# Designing an antibody Fv against chorismate mutase

Target, chorismate mutase: MSETPNPEEMSLEELRREIEDIDREIVELIARRTYVADTVAAVKDERDLPTTDEGQEERVMERAGENAEQFDVDANLVKAIFRLLIELNKVEQRESR

Starting Fv: VH: EVQLQQSGAELVKAGASVKLSCPASGLTFRIDIAHWVKQRPEQGLEWIGRIILYKRKTKFDPKFQGKATITADTSSNTAYLQLSSLTSEDTAVYYCARMSLLALKYWGQGTTLTVSS VL: DIQMTQSSSSFSVSLGDRVTITCKATEDINDQLAWYQQKPGSAPRLLISGADTLETGVPSRFSGSGSGKDYTLSITSLQTEDVATYYCQQYKGVVFTFGGGTKLEIK

Predicted structure:
């Protein structure tokens, strides 16, 4: 069973719908990532641990670049996206505390 | 359910080439990357390379450069491994595998290649 | 490229034992490590990814740990069906590499 057709076999309308679906999924994943980050912060508070870890941020950025290369996507652009995701987390953590 | 159904056993003469196939079904298609792994008799696993199916972009372990070619047919969701200039060192079981979150989660049953002189 | 070393090629074990298999990388692989089980005549089976994340359907007696360059697979209370060869594999680099394997044998 093919759950996702080859894009080369799709009509223009099907391709546009596919992009719309992908865009929704990206936003859903950003929201999920934010929820997970909030949960990590809550766990750290319960254990009296620091909430910010600059070493961890560097590991996230390095991993983003490495993963981009594995999927053959521009690593610098993907890292730029992840930098924005990290900044989003910081804004939400400030507002939560 | 994901299934990788590899082509059947091959007996091929030294110096010839062979092309092994690995059609897959049941995949949840976001980014599909097929991998090939070699295992000589009573030896460990050796990663050969991979292909990103719809981009047809490949990467190989340097020791398989010039020996192995990996191609794909996206319409049939099939990855291929071609081995050239066969020698007795190429006698092995060849596995195809597909990723989930970068780990090799789905494996074919393996194709036995025997190279005869 | 990143090389993976499993220091022991085989262990003689008894049922019920706690078994620990080690794997060392030539550089920090940032927990991008998988463990596979392979029985004779069968394809490898993914047990653990991300160094410590158990795949669905893998018995809880299996666990993974480690960081940086040094990783372990542990089996608590060894069962007969656990007699197999175990491989570690890094996926930090675009070129994947396996360890040499560790075979468990019942004594």
């Amino acid at each position: 069973m093919s759950e996702t057709p080859n894009p080369e076999e799709m009509s223009l309308e099907e391709l546009r719908r596919e992009i719309e679906d992908i865009d929704r999924e990206i936003v859903e994943l950003i929201a999920r990532r934010t929820y997970v980050a909030d949960t990590v912060a809550a766990v750290k508070d319960e254990r009296d641990l620091p909430t910010t870890d600059e070493g961890q941020e560097e590991r996230v950025m390095e991993r983003a670049g490495e993963n981009a290369e594995q999927f053959d996507v521009d690593a610098n652009l993907v890292k730029a996206i992840f930098r924005l995701l990290i900044e989003l987390n910081k804004v939400e953590q400030r507002e939560s505390r | 359910e994901v299934q990788l159904q590899q082509s059947g056993a091959e007996l091929v003469k030294a110096g010839a080439s062979v092309k092994l196939s690995c059609p897959a079904s049941g995949l949840t298609f976001r980014i599909d990357i097929a991998h090939w792994v070699k295992q000589r008799p009573e030896q460990g696993l050796e990663w050969i390379g991979r292909i990103i199916l719809y981009k047809r972009k490949t990467k190989f372990d340097p020791k398989f450069q010039g020996k192995a070619t990996i191609t794909a047919d996206t319409s049939s969701n099939t990855a291929y491994l071609q081995l050239s200039s066969l020698t007795s060192e190429d006698t092995a079981v060849y596995y195809c595998a597909r990723m989930s979150l970068l780990a090799l989660k789905y494996w074919g049953q393996g194709t036995t290649l025997t190279v005869s002189s | 490229d990143i090389q993976m070393t499993q220091s022991s090629s085989s262990f003689s074990v008894s049922l019920g034992d706690r078994v620990t298999i080690t794997c060392k990388a030539t550089e920090d692989i940032n927990d991008q490590l998988a463990w596979y089980q392979q029985k004779p005549g069968s394809a490898p089976r993914l047990l653990i990814s991300g160094a410590d994340t158990l795949e669905t359907g893998v018995p809880s007696r299996f666990s993974g740990s480690g960081s940086g360059k040094d990783y372990t697979l542990s089996i608590t209370s060894l069962q007969t069906e656990d007699v197999a060869t175990y491989y570690c594999q890094q996926y930090k680099g675009v070129v994947f590499t396996f360890g040499g394997g560790t075979k468990l044998e019942i004594k």

The site on the target combines an N-terminal loop (S2, E3, T4, N6), helical residues E8 and E25, and a largely helical stretch from R59 to D72. Binder residues are marked HC (heavy chain) or LC (light chain), and numbering is sequential along each chain. All structures and outcomes here come from computation, with no affinity measured.

Each candidate is compared with the template, the best design so far. The first template is the starting Fv, which has no reliable modelled placement on the target.

## The CDR3 loops and CDR-H1

HC S100->Y is predicted to strengthen binding and becomes the template. The tyrosine makes no persistent target contact, so contacts don't explain the gain. Its ring may help shape CDR-H3.

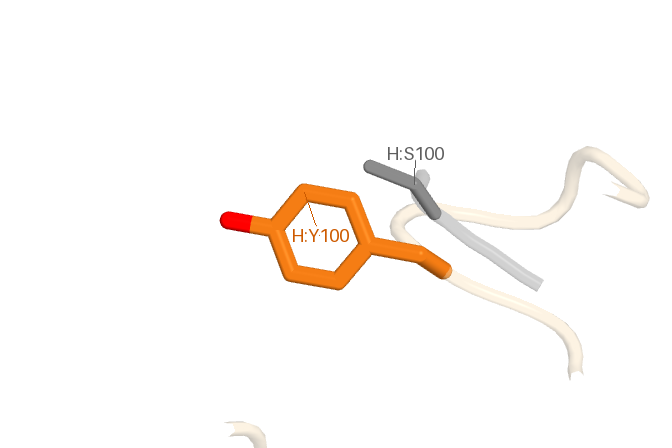
HC S100->Y, with no target residue near enough to draw; close-ups show old side chains in gray, new ones in orange and target residues in blue. Each close-up shows one of several predicted models, with close polar atoms joined by dashes; the text follows the consensus of the predictions, so the two can differ.

HC G26->K / LC F96->W is predicted to bind more tightly, and both mutations are kept. HC K26 rests against target E3, replacing glycine's backbone hydrogen bond. LC W96 packs against target Q70 as phenylalanine did and adds a hydrogen bond, which an indole NH can supply. Together they appear to outweigh losing the HC R30 salt bridge to target E18 and the HC T74 hydrogen bond to target N6.

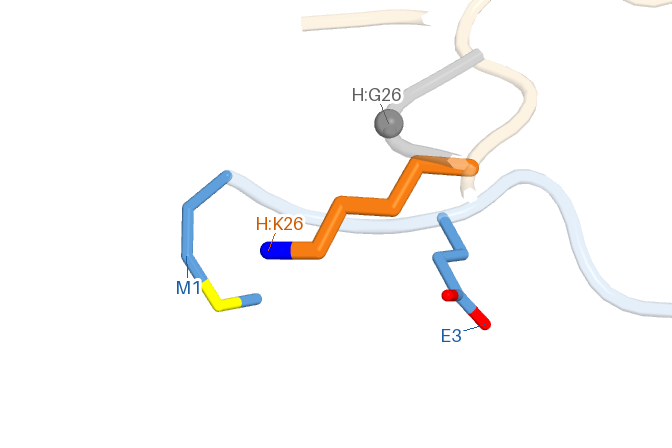
HC G26->K with target M1 and E3.

## CDR-L1 and the target helix

LC Q32->S leaves predicted binding about the same, so the template stays. Glutamine packs against target R63 and hydrogen-bonds to N67, while the shorter serine holds neither. LC N30 also comes off target R59. These contacts seem dispensable here.

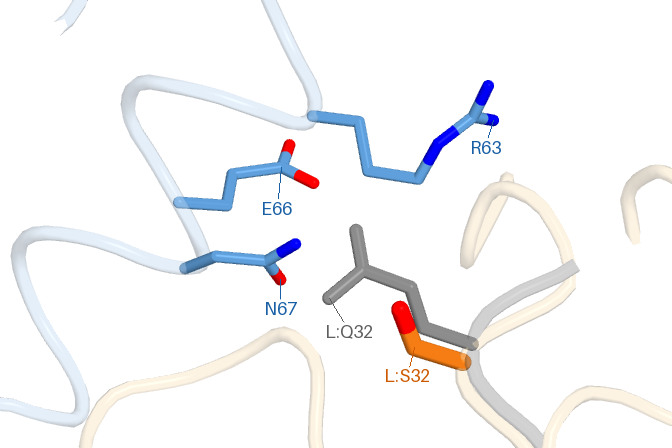
LC Q32->S with target R63, E66 and N67.

LC D28->V is predicted to weaken binding and is dropped. Valine cannot replace aspartate's salt bridge to target R59, and LC N30 loses its contacts with target R59 and R63. The acid probably helps hold CDR-L1 against this basic patch.

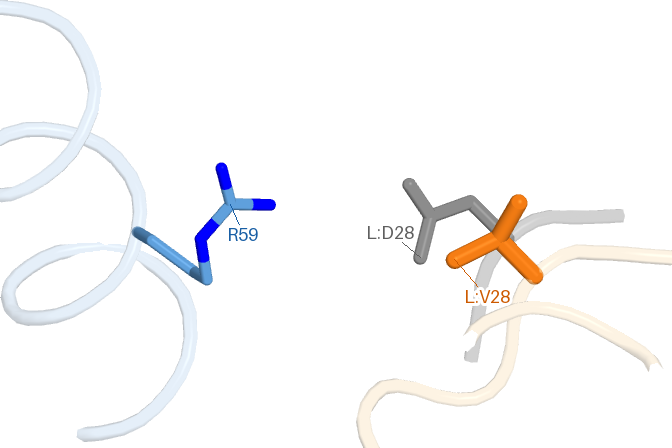
LC D28->V with target R59.

## Around target E25, Q70 and F71

With HC R30->Y / HC L102->T, the Fv is predicted to bind far more weakly. HC Y30 trades a salt bridge to target E25 for a hydrogen bond and packing against M1, T4 and I22. HC L102 lies against target N67, Q70 and F71, whereas the smaller, polar threonine only grazes N67. LC N30 loses contacts too. Lost charge pairing and lost packing could both contribute, and neither mutation is kept.

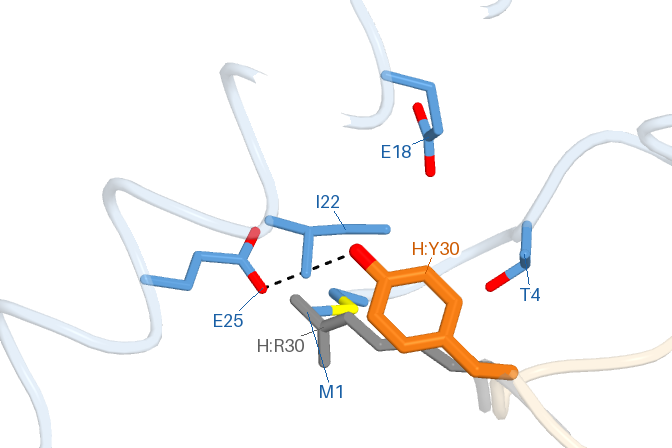
HC R30->Y with target M1, T4, E18, I22 and E25.

HC I33->L lowers the predicted binding strength and is discarded. Both isomers pack against target F71, so the contacts offer no explanation. Isoleucine's beta-branched shape may simply fit better.

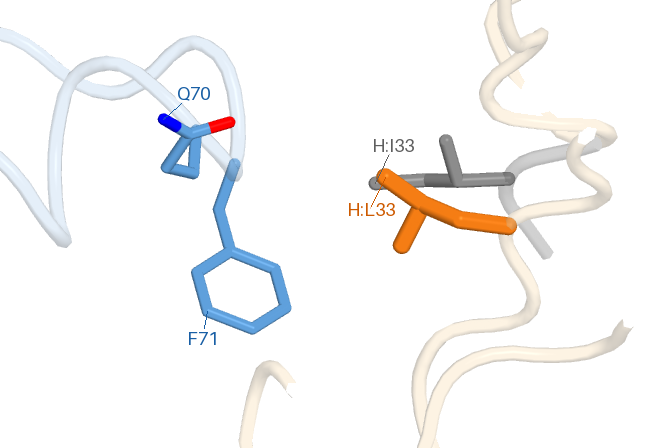
HC I33->L with target Q70 and F71.

LC G93->K / LC W96->Y is predicted to bind more weakly, leaving the template in place. Both positions lose a hydrogen bond to target Q70, one from the backbone and one from tryptophan, although tyrosine still packs there. LC N30 also parts from target R59. A looser hold on Q70 is a plausible cause.

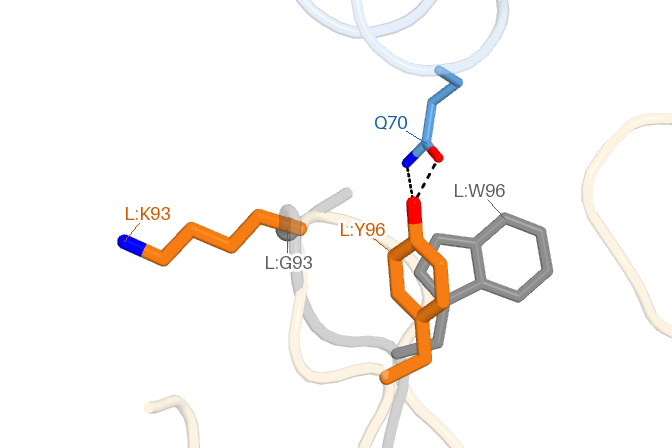
LC W96->Y and LC G93->K with target Q70.

For HC F29->L / LC D52->S / LC G93->R / LC V95->I, the prediction is tighter binding, and all four enter the template. LC R93 keeps the backbone hydrogen bond to target Q70, so glycine is not required for it, and LC V94 now packs against target E69. HC position 29 loses its backbone bond to target T4, while LC positions 52 and 95 have no lasting contact before or after. No single mutation can take the credit.

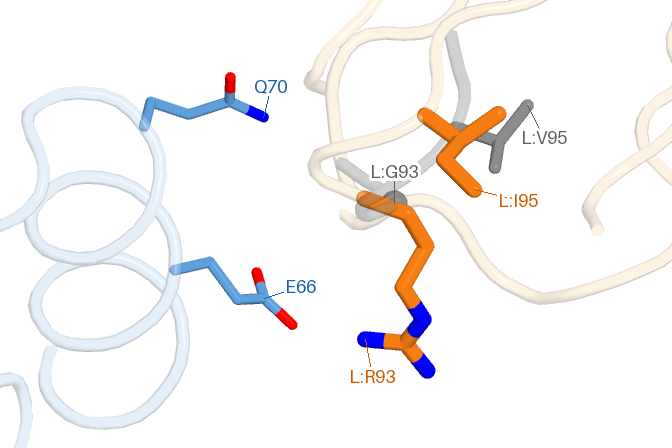
LC G93->R and LC V95->I with target E66 and Q70.

## CDR-H2 and the surrounding loops

HC Y54->H / LC Q32->S is predicted to strengthen binding, and the pair is carried forward. Neither new side chain holds the target, and serine gives up glutamine's packing against target R63. Elsewhere, the HC L27 and T28 backbones gain hydrogen bonds to target T4, and the LC N30 backbone gains one to R63. The benefit may therefore be indirect. LC Q32->S alone was neutral, but on an earlier template, so this doesn't isolate the histidine's effect.

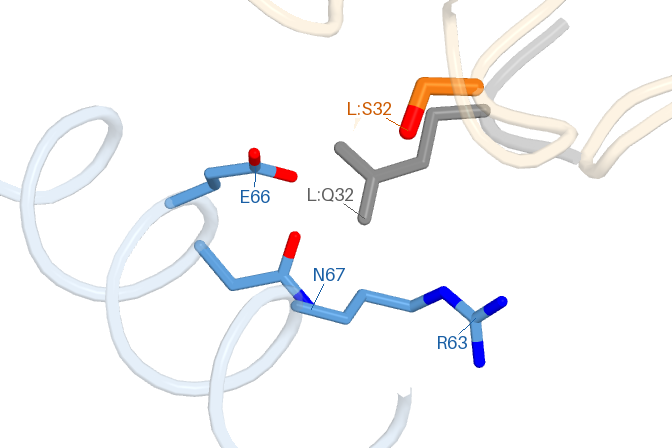
LC Q32->S with target R63, E66 and N67.

Predicted binding is much weaker with HC R50->Y / LC V94->I, and neither is retained. In the template, HC R50 only brushes target E69 and Q70, and LC V94 packs against E69. The candidate has no dependable docked arrangement. Removing a positive charge near E69 or crowding that spot could be responsible.

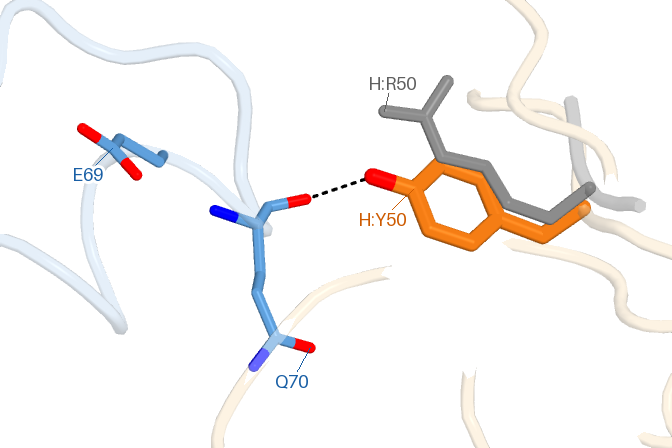
HC R50->Y with target E69 and Q70.

HC Y100->D / LC S52->D is predicted to weaken binding and is set aside. Neither position holds the target before or after, but the HC L29 backbone bond to target T4, present again in this template, disappears. Added negative charge may suit this acidic target poorly, or CDR-H3 may miss its aromatic ring.

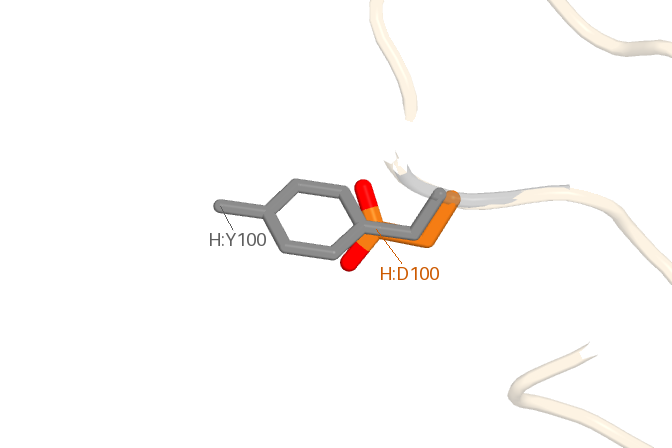
HC Y100->D, with no target residue near enough to draw.

## The CDR1 loops and their neighbours

HC T28->L / HC L29->V / HC I33->S / LC N30->R is predicted to bind far more weakly and is dropped. It alters the residues whose backbones bond to target T4, removes a hydrophobic partner of F71, and puts arginine where asparagine hydrogen-bonds to target R63. Charge repulsion is possible, but without a reliable pose the cause stays open.

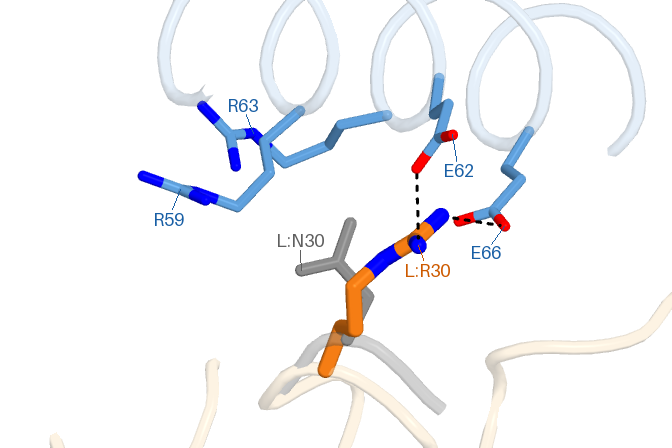
LC N30->R with target R59, E62, R63 and E66.

HC T28->Y / HC R30->S gives weaker predicted binding, so the template stands. Serine loses the salt bridge to target E25, and tyrosine only skims E3. The backbone bonds from HC positions 27 to 29 to target T4 all vanish, suggesting that CDR-H1 has shifted.

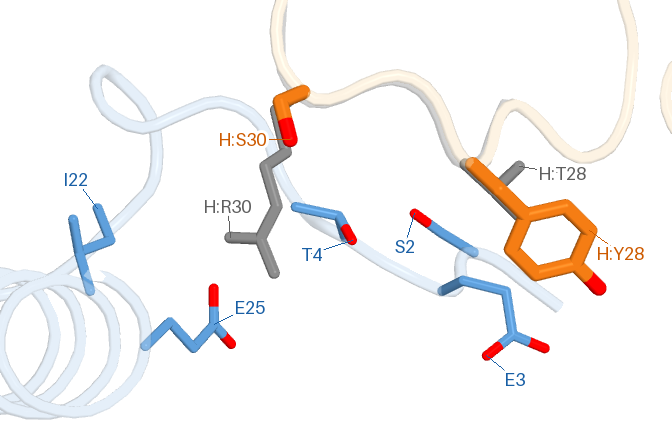
HC T28->Y and HC R30->S with target S2, E3, T4, I22 and E25.

HC I33->R / LC N30->Q is predicted to weaken binding sharply and is not kept. A charged side chain replaces the isoleucine against target F71, and a longer amide replaces the asparagine bonded to R63. Either could spoil the fit, and the candidate has no trustworthy pose to distinguish them.

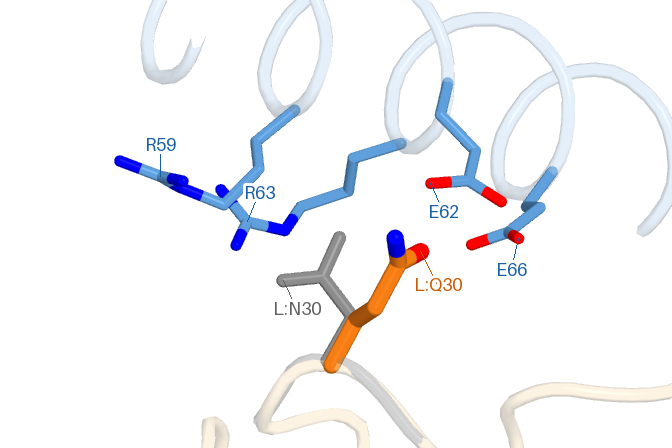
LC N30->Q laid onto the template's pose, with target R59, E62, R63 and E66.

HC L27->F / LC Y91->N makes little difference to predicted binding, and the template is unchanged. Both positions keep their backbone hydrogen bonds, to target T4 and Q70 respectively, and phenylalanine adds packing against T4. Bonding through the main chain may explain the tolerance, though opposing effects could also cancel.

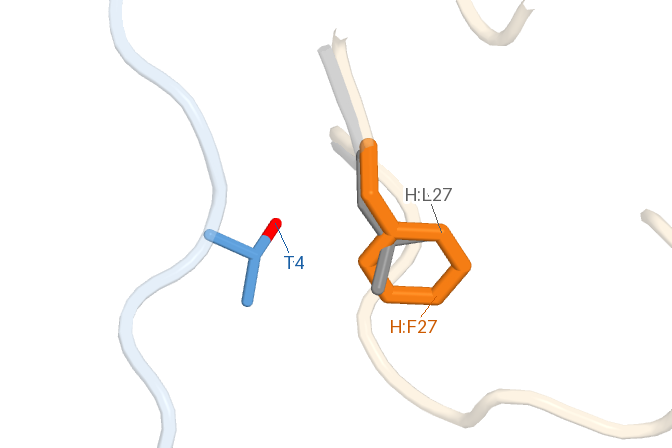
HC L27->F with target T4.

HC R30->F / HC K57->R / HC L102->T / LC N30->S is predicted to bind much more weakly and is discarded. In the template, these positions supply salt bridges to target E25 and D72, packing around Q70 and F71, and hydrogen bonds to R63. The candidate cannot be placed with confidence, and the mutations' effects cannot be separated.

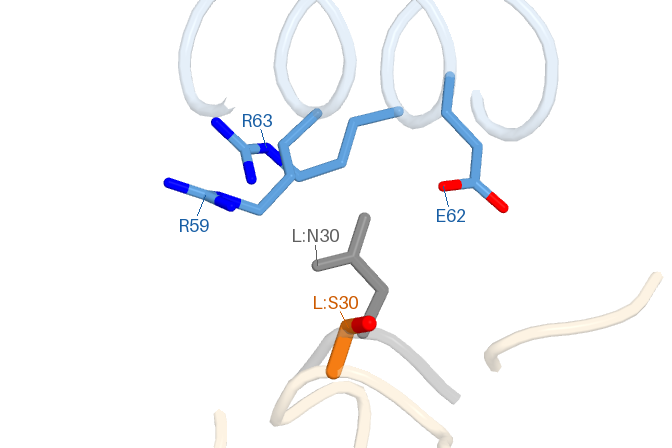
LC N30->S with target R59, E62 and R63.

With HC R30->K / HC H54->R, predicted binding weakens, and the template is retained. Lysine preserves the salt bridge to target E25, HC R54 packs against target P7, and HC T74 bonds to target N6. However, HC positions 27 to 29 lose their backbone bonds to target T4, which may cost more than the new contacts repay.

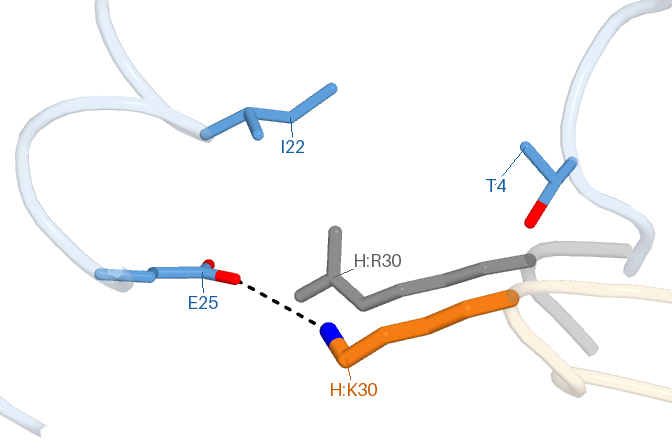
HC R30->K with target T4, I22 and E25.

## The complete interface

The best design is the template formed by HC Y54->H / LC Q32->S: VH: EVQLQQSGAELVKAGASVKLSCPASKLTLRIDIAHWVKQRPEQGLEWIGRIILHKRKTKFDPKFQGKATITADTSSNTAYLQLSSLTSEDTAVYYCARMYLLALKYWGQGTTLTVSS VL: DIQMTQSSSSFSVSLGDRVTITCKATEDINDSLAWYQQKPGSAPRLLISGASTLETGVPSRFSGSGSGKDYTLSITSLQTEDVATYYCQQYKRVIWTFGGGTKLEIK

It carries HC G26->K / F29->L / Y54->H / S100->Y and LC Q32->S / D52->S / G93->R / V95->I / F96->W. It is predicted to bind far more tightly than the starting Fv, with moderate confidence in the modelled interface.

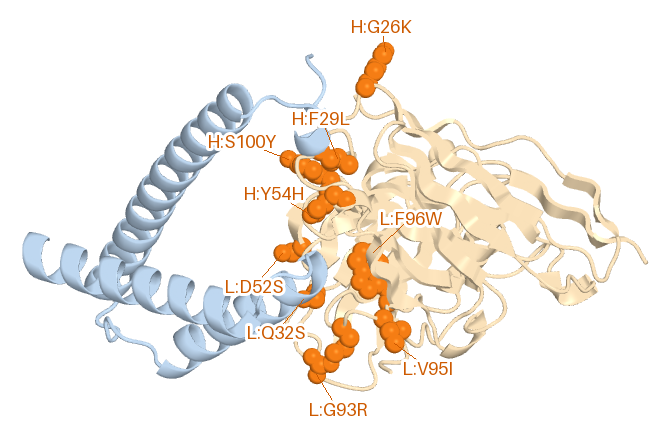
The final complex, with the target in pale blue, the binder in pale orange and side chains that differ from the start as orange spheres.

The predictions favor hydrophobic side chains around target F71, supplied by HC I31, I33, M99 and L102, with isoleucine preferred over leucine at 33. Target Q70 takes packing and a hydrogen bond from LC W96, plus backbone bonds from LC Y91 and R93.

The target's acids pair with basic residues: E25 with HC R30, D72 with HC K55 and K57, E62 with LC K92, and E66 with LC K92 and R93. Its basic patch at R59 and R63 appears to suit an acid at LC 28 and asparagine at LC 30. The backbone of HC 26 to 29 holds target E3 and T4.

The predictions argue against dislodging that backbone, removing the LC D28 charge, or putting polar residues against F71. Replacing HC R30 or LC N30 also looks risky, although those changes only ever come alongside other mutations.